Scientist: A phenylalanine stands out among the leucines in the helices of this site. The target is a DUF5678 domain-containing protein from a Chloroflexota bacterium, and the binder is a 71-residue minibinder.

The target sequence is: MAPIISKEEAEELLAPFGGLEAALEGLRAVEANRQYLEAHREELEQQYADEWIGMLNQRVVAHGTDPEQVRQAVVDAGGDPHSVFLEHLTTDEQVWLL

The starting binder is: MEEEAAEEEEALAELLAELLAIFANALKQYYKMLNRFKNGGVSSESYREIYQELVELAEKIIELEEKLESQ

In silico complex, binder last:
């Protein structure tokens, strides 16, 4: 028997994201960071070769070789801990062949 | 008349709650996939499709909320 869930209970599932509107804004922010990365990927790969980057507001705010440290640095810079944007960059196709 | 409207309102409210739960769970899975992204953007097409579906679902939920409030 499936439980009947109230609207208030369903909204509690979104509380970590700040509610529906905030969740939607977060989704769009992540997509904006991804689009910026793709538009500037070659430049970023040259600058941050073989590192993780963390982005906030279409800017690299943290980078390093340990993704958990980069994630935390994004949060420390004001990023939402539930939707941190991280990307591992490489300048060599050899990484993809491993 | 009012009993039928109350039944319709309850049905809409149940649908809204279910869609919100689906959205919340899908959003959590989306961010889990994004945060475990190890190979750069090689599979970014899949994430774009999921992003678009999440946005569309959120917009439908907003429309349903407005319909429920108008009753």
């Amino acid at each position: 028997m499936a439980p009947i869930i109230s609207k208030e209970e369903a909204e509690e599932l979104l509380a970590p994201f700040g509610g529906l509107e905030a969740a939607l804004e977060g989704l769009r922010a992540v997509e904006a960071n991804r689009q910026y990365l793709e538009a500037h990927r070659e430049e970023l790969e040259q600058q941050y070769a073989d590192e993780w980057i963390g982005m906030l507001n279409q800017r690299v705010v943290a980078h390093g070789t340990d993704p958990e440290q980069v994630r935390q640095a994004v949060v420390d810079a004001g990023g939402d801990p539930h939707s941190v944007f991280l990307e591992h960059l490489t300048t060599d196709e050899q990484v993809w062949l491993l | 008349m009012e009993e039928e409207a109350a039944e319709e309102e309850e049905a809409l409210a149940e649908l809204l709650a279910e869609l919100l739960a689906i959205f919340a769970n899908a959003l959590k899975q989306y961010y889990k996939m994004l945060n475990r992204f190890k190979n750069g953007g090689v599979s970014s097409e899949s994430y774009r499709e999921i992003y678009q579906e999440l946005v569309e679902l959120a917009e439908k939920i907003i429309e349903l909320e407005e319909k429920l409030e108008s009753q």

How do they fit together?

Colleague: Every structure and binding effect here is inferred by computation, not observed. That phenylalanine, the target's Phe17, forms a nonpolar patch with Leu14, Leu20, Leu24 and Leu27, bordered by charged residues. The binder lays two helices across it.

Scientist: What do R48Q and L54W do in the first round?

Colleague: The predicted effect is strongly negative. Both lie in the binder's second helix, where Arg48 rests against the target's like-charged Arg34 and Leu54 against its Leu27. Glutamine would remove that repulsion, but tryptophan may be too bulky beside Leu27. No reliable complex emerges, so neither idea can be checked.

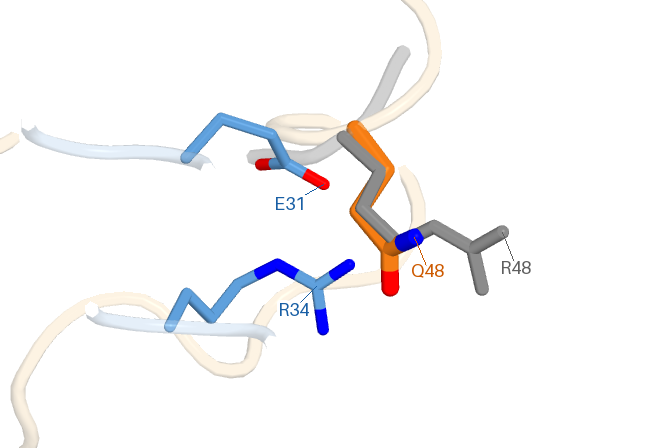
R48Q is shown near the target's Glu31 and Arg34, with the old side chain gray, the new one orange and target residues blue. Dashes in these pictures mark polar contacts in a single prediction; only those that persist from model to model count as bonds in the text.

Scientist: And F23M with Y31H, in the first helix?

Colleague: That variant is much less likely to bind, by the model. The binder's Phe23 normally nestles among the target's Leu14, Leu20, Ala23 and Leu27, while Tyr31 meets target Phe17 and Ser83. The variant has no dependable placement. Flexible methionine may fill the patch less well than a ring, though the histidine could also be responsible.

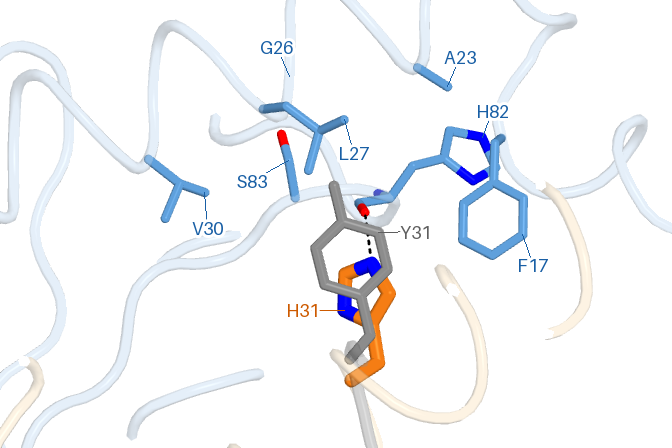
Y31H is shown with target residues including Phe17, His82 and Ser83.

Scientist: How about Y31K with L34F?

Colleague: Strongly negative in the prediction, with no trustworthy pose. Lysine puts a positive charge where the binder's ring lay against target Phe17. Binder Leu34, also in the first helix, only grazes target Val30, and the contacts don't reveal whether a phenylalanine fits there.

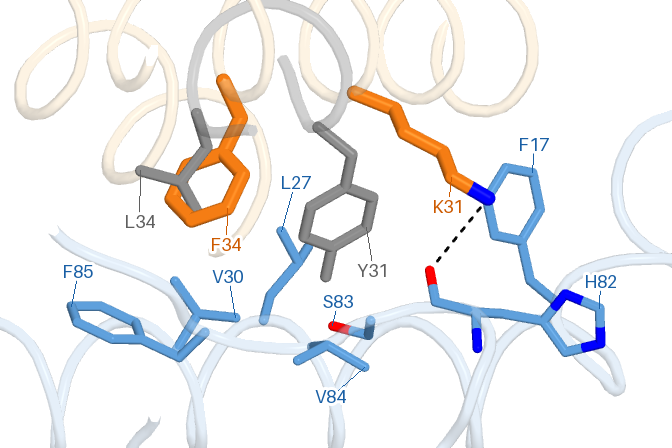
Y31K and L34F are shown with target residues including Phe17, Val30 and Ser83.

Scientist: Round four combines F37Y and A58L. What happens?

Colleague: By the model, binding becomes far less likely, and the binder's position is uncertain. Its Phe37, in the loop, merely brushes target Trp52, and tyrosine adds only a hydroxyl. Its Ala58, in the second helix, sits against target Leu24, where leucine may be too large.

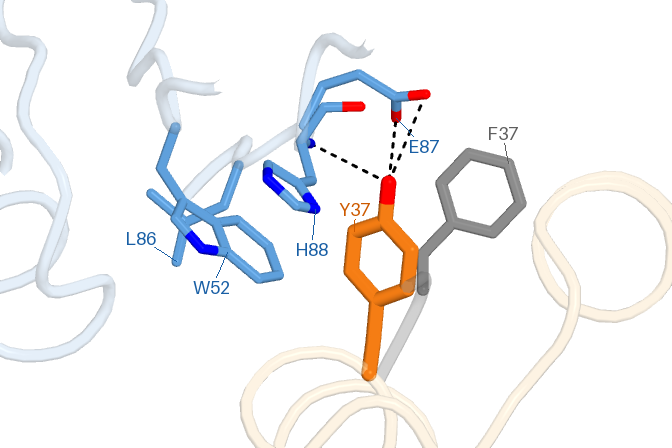
F37Y is shown with the target's Trp52, Leu86, Glu87 and His88.

Scientist: What about L20K and L27F?

Colleague: The predicted effect is heavily negative. In the binder's first helix, Leu20 touches target Ala10, and Leu27 lies against the target's Phe17 and its own Leu27. One change brings charge to a nonpolar contact and the other adds bulk. Either might explain why no convincing complex forms.

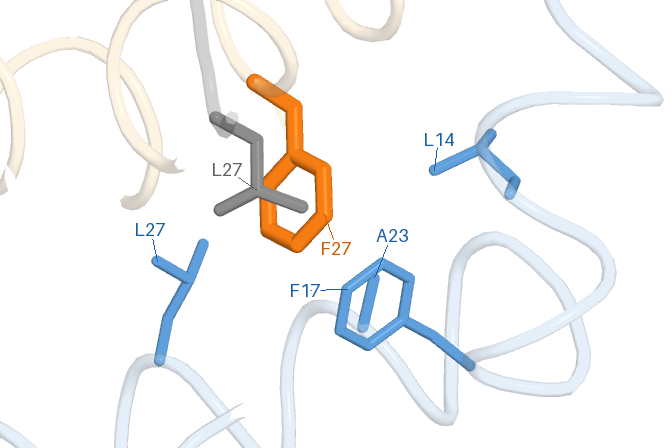
L27F is shown with the target's Leu14, Phe17, Ala23 and Leu27.

Scientist: And L16P together with A58L?

Colleague: This pair is also far less likely to bind, by the model, and yields no reliable pose. Binder Leu16 leans on target Lys7, and proline tends to disrupt a helix like the one it sits in. That means the suspected crowding at position 58 can't take sole blame.

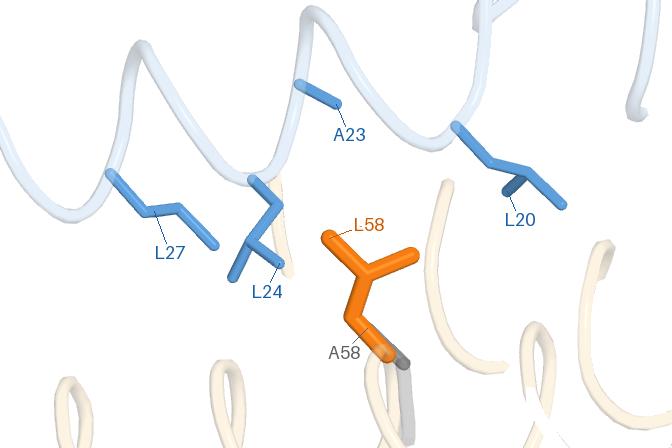
A58L is shown with the target's Leu20, Ala23, Leu24 and Leu27.

Scientist: How do Y30I and L54M fare?

Colleague: Their predicted effect is sharply negative. The binder's Tyr30 and Leu54 converge on target Leu27 from different helices. Both replacements are nonpolar, yet the binder finds no clear position, which suggests that shape matters here as well as hydrophobicity.

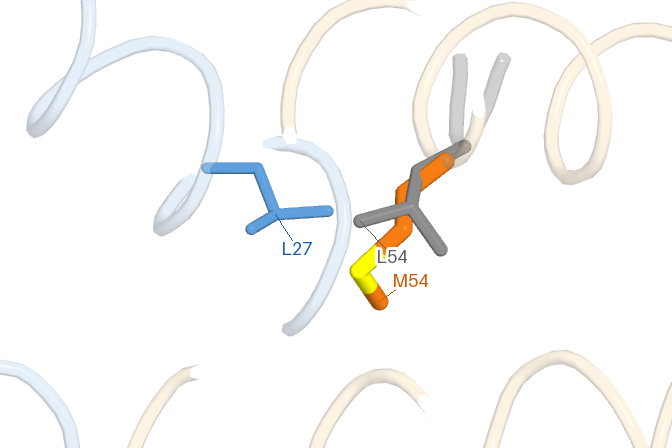
L54M is shown beside the target's Leu27.

Scientist: Round eight pairs Y31M with E65K. What is the result?

Colleague: A much lower likelihood of binding, by the model. Methionine replaces the binder's ring beside target Phe17. Lysine, late in the second helix, should relieve the repulsion between binder Glu65 and target Glu11, although target Lys7 is also in that region. Without a credible pose the cause stays open. The starting design is still the parent sequence.

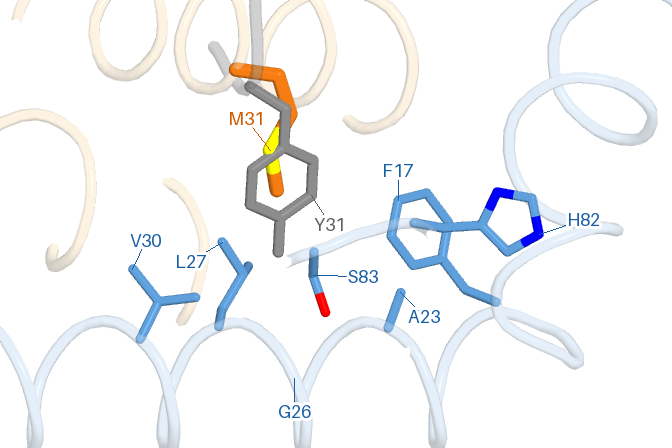
Y31M is shown with target residues including Phe17, His82 and Ser83.

Scientist: What comes of L20I and K38R?

Colleague: The predicted effect is positive. Where the binder's Leu20 met only target Ala10, Ile20 also reaches Lys7 and Leu14. Loop position 38 has no lasting target contact as either lysine or arginine. The branched isoleucine's fit is the likelier explanation, though it isn't tested alone. Both changes enter the parent sequence.

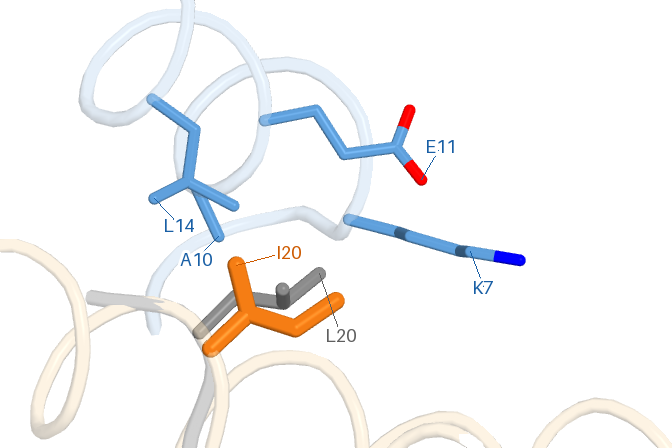
L20I is shown with the target's Lys7, Ala10, Glu11 and Leu14.

Scientist: And S44R with Y51R, in the second helix?

Colleague: This design is more likely to bind, by the model. Binder Ser44 had a hydrogen bond to target Glu38. Arg44 instead forms a salt bridge with Glu87 and lies against Trp96, though it comes near the positive Arg34. Binder Tyr51 lay against target Leu27, Arg28 and Glu31. Arg51 keeps Leu27, exchanges Arg28 for Val30, and makes a salt bridge with Glu31. Arginine plausibly suits this border because its stem can cover nonpolar surface while its tip reaches an acid. Both are carried forward.

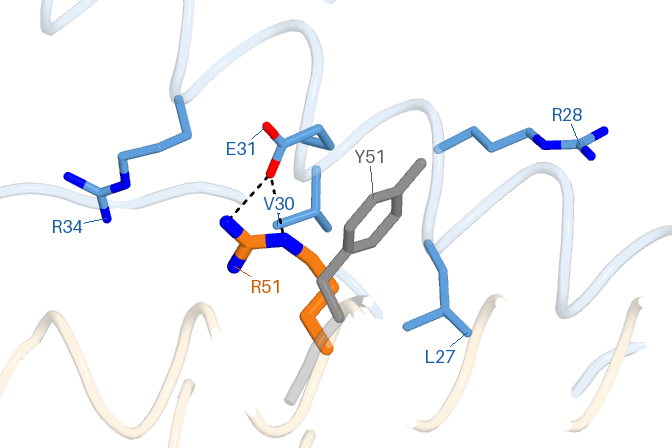
Y51R is shown with the target's Leu27, Arg28, Val30, Glu31 and Arg34.

Scientist: What do Y31D and V55I do to that design?

Colleague: They have a positive predicted effect. Binder Asp31 stays against target Phe17 and trades the tyrosine's Ser83 contact for His82, to which it hydrogen-bonds. In the second helix, Ile55 keeps valine's contacts with target Leu24 and Leu27 and extends to Arg28. Elsewhere, binder Arg48 settles against target Arg34, Arg44 moves away from it, and Ile20 loses Leu14. The hydrogen bond and the fuller packing may both help, and both changes join the parent sequence.

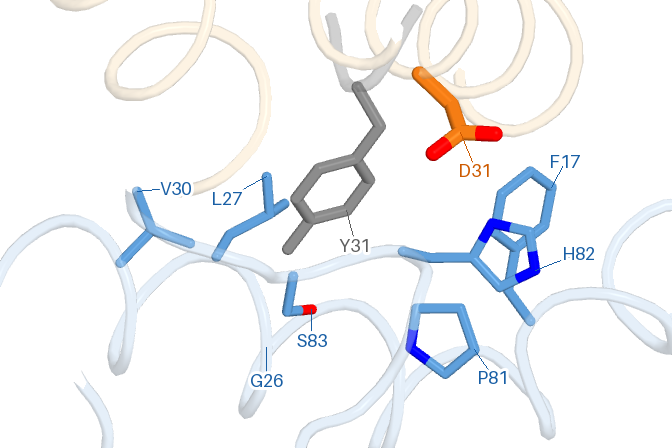
Y31D is shown with target residues including Phe17, Pro81, His82 and Ser83.

Scientist: Round twelve brings D31N and F37V. How does it go?

Colleague: The variant is less likely to bind, by the model. Binder Asn31 hardly reaches target Phe17 or His82, and the hydrogen bond is gone, so the aspartate's charge may matter. In the current parent sequence, Phe37 lies against the target's Pro67, Glu68, Arg71 and Leu86, but the smaller valine holds none of them. Binder Ile20 regains Leu14, evidently without making up the loss.

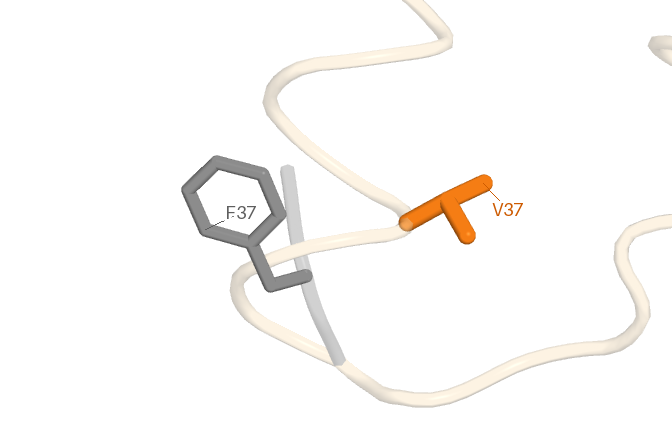
F37V is shown with the old binder laid onto the new pose, and no target residue is near enough to draw.

Scientist: And F37V with F23L?

Colleague: There the predicted effect is strongly negative. Binder Leu23 retains only target Leu14, giving up Leu20, Ala23 and Leu27, while Val37 touches just Pro67. Binder Ile20 shifts from Lys7 to Leu14, and Asp31 loses Phe17. The previous round also had Val37 and fell less far, which points to the ring at position 23, although that round's D31N muddies the comparison.

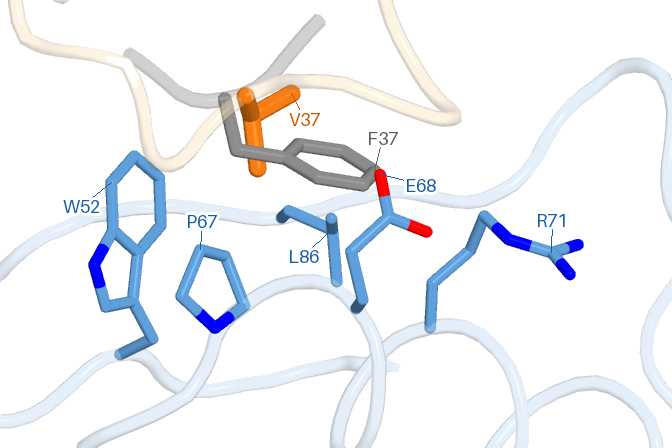
F37V is shown with the target's Trp52, Pro67, Glu68, Arg71 and Leu86.

Scientist: What about L54R and E65Y?

Colleague: Binding is far less likely, by the model, with no dependable pose. Arginine brings charge to the binder's nonpolar contact with target Leu27. Binder Glu65, though still near Glu11, now has a salt bridge with target Lys7 that tyrosine cannot make. Either change could be costly.

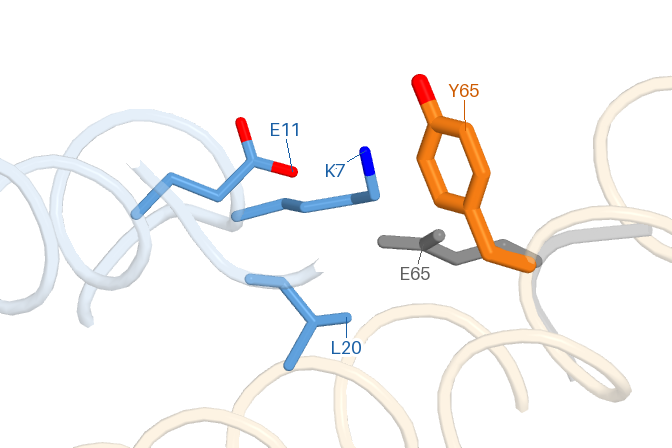
E65Y is shown near the target's Lys7, Glu11 and Leu20, with the variant laid onto the earlier design's pose.

Scientist: How do R51Y and A58F turn out?

Colleague: Strongly negative in the prediction, and the binder can't be placed with confidence. Restoring its Tyr51 forfeits the salt bridge with target Glu31, but earlier designs docked with that tyrosine. Suspicion therefore falls on Phe58 crowding target Leu24, consistent with both rounds containing A58L.

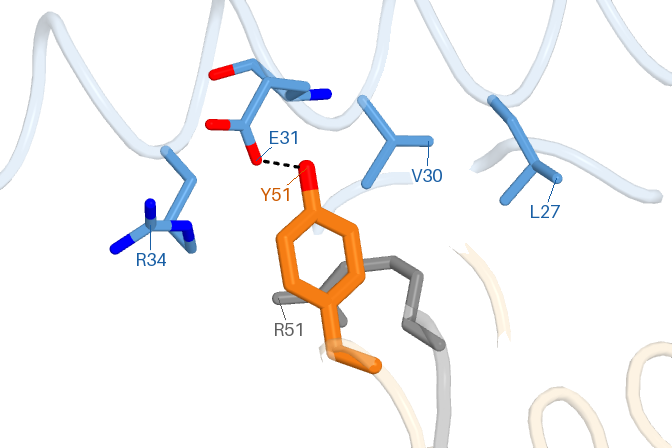
R51Y is shown with the target's Leu27, Val30, Glu31 and Arg34.

Scientist: And F37R with R51E?

Colleague: That design is less likely to bind, by the model, despite new salt bridges from binder Arg37 to target Glu87 and from binder Glu51 to target Arg34. Position 37 loses the phenylalanine's packing, and position 51 loses Leu27 and the Glu31 bridge. Binder Tyr30 also leaves Leu27, and Asp31 leaves His82, while Ile20 gains Leu14 and Ile55 gains Glu31. The new charge pairs apparently don't repay what is lost.

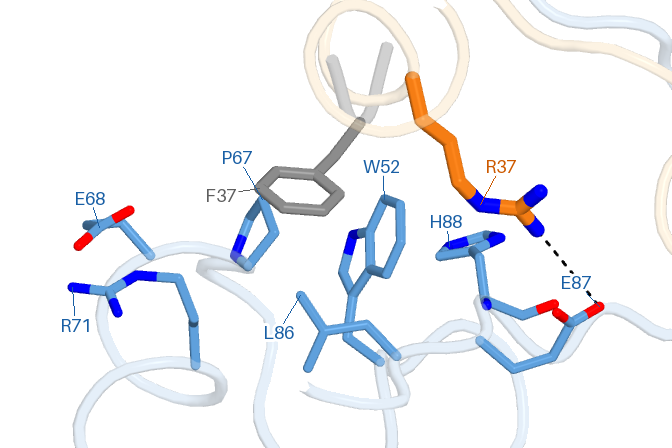
F37R is shown with target residues including Pro67, Glu68, Arg71, Leu86 and Glu87.

Scientist: Which design comes out best overall?

Colleague: The one from round eleven, carrying L20I, Y31D, K38R, S44R, Y51R and V55I. It has a confidently predicted interface and is far more likely to bind than the start, by the model.

Its sequence is: MEEEAAEEEEALAELLAELIAIFANALKQYDKMLNRFRNGGVSRESYREIRQELIELAEKIIELEEKLESQ

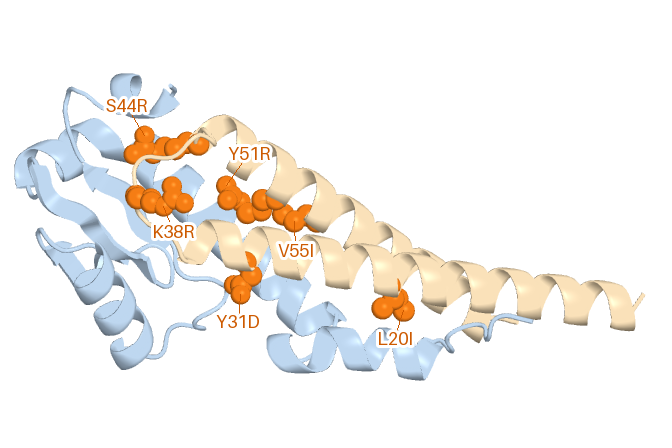
The whole final complex is shown with the target pale blue, the binder pale orange and the side chains that differ from the start as orange spheres.

Scientist: So what does this target want from a binder?

Colleague: The predictions favor a closely fitted nonpolar core. The binder's Phe23, Leu27, Tyr30 and Leu54 gather around target Leu27, with Ile20 by Ala10, and Ile55 and a small Ala58 by Leu24. In the loop, Phe37 covers the target's Pro67 and Leu86.

Around that core they favor specific polar partners: binder Asp31 for target His82, Arg44 for Glu87, Arg51 for Glu31, Glu59 for Arg28 and Glu65 for Lys7.

They disfavor extra bulk at binder position 58, replacing Leu54 or the rings at 23 and 37, charge at nonpolar contacts, and giving up packing to gain a salt bridge. Because every change comes paired with another, each of these preferences remains an inference.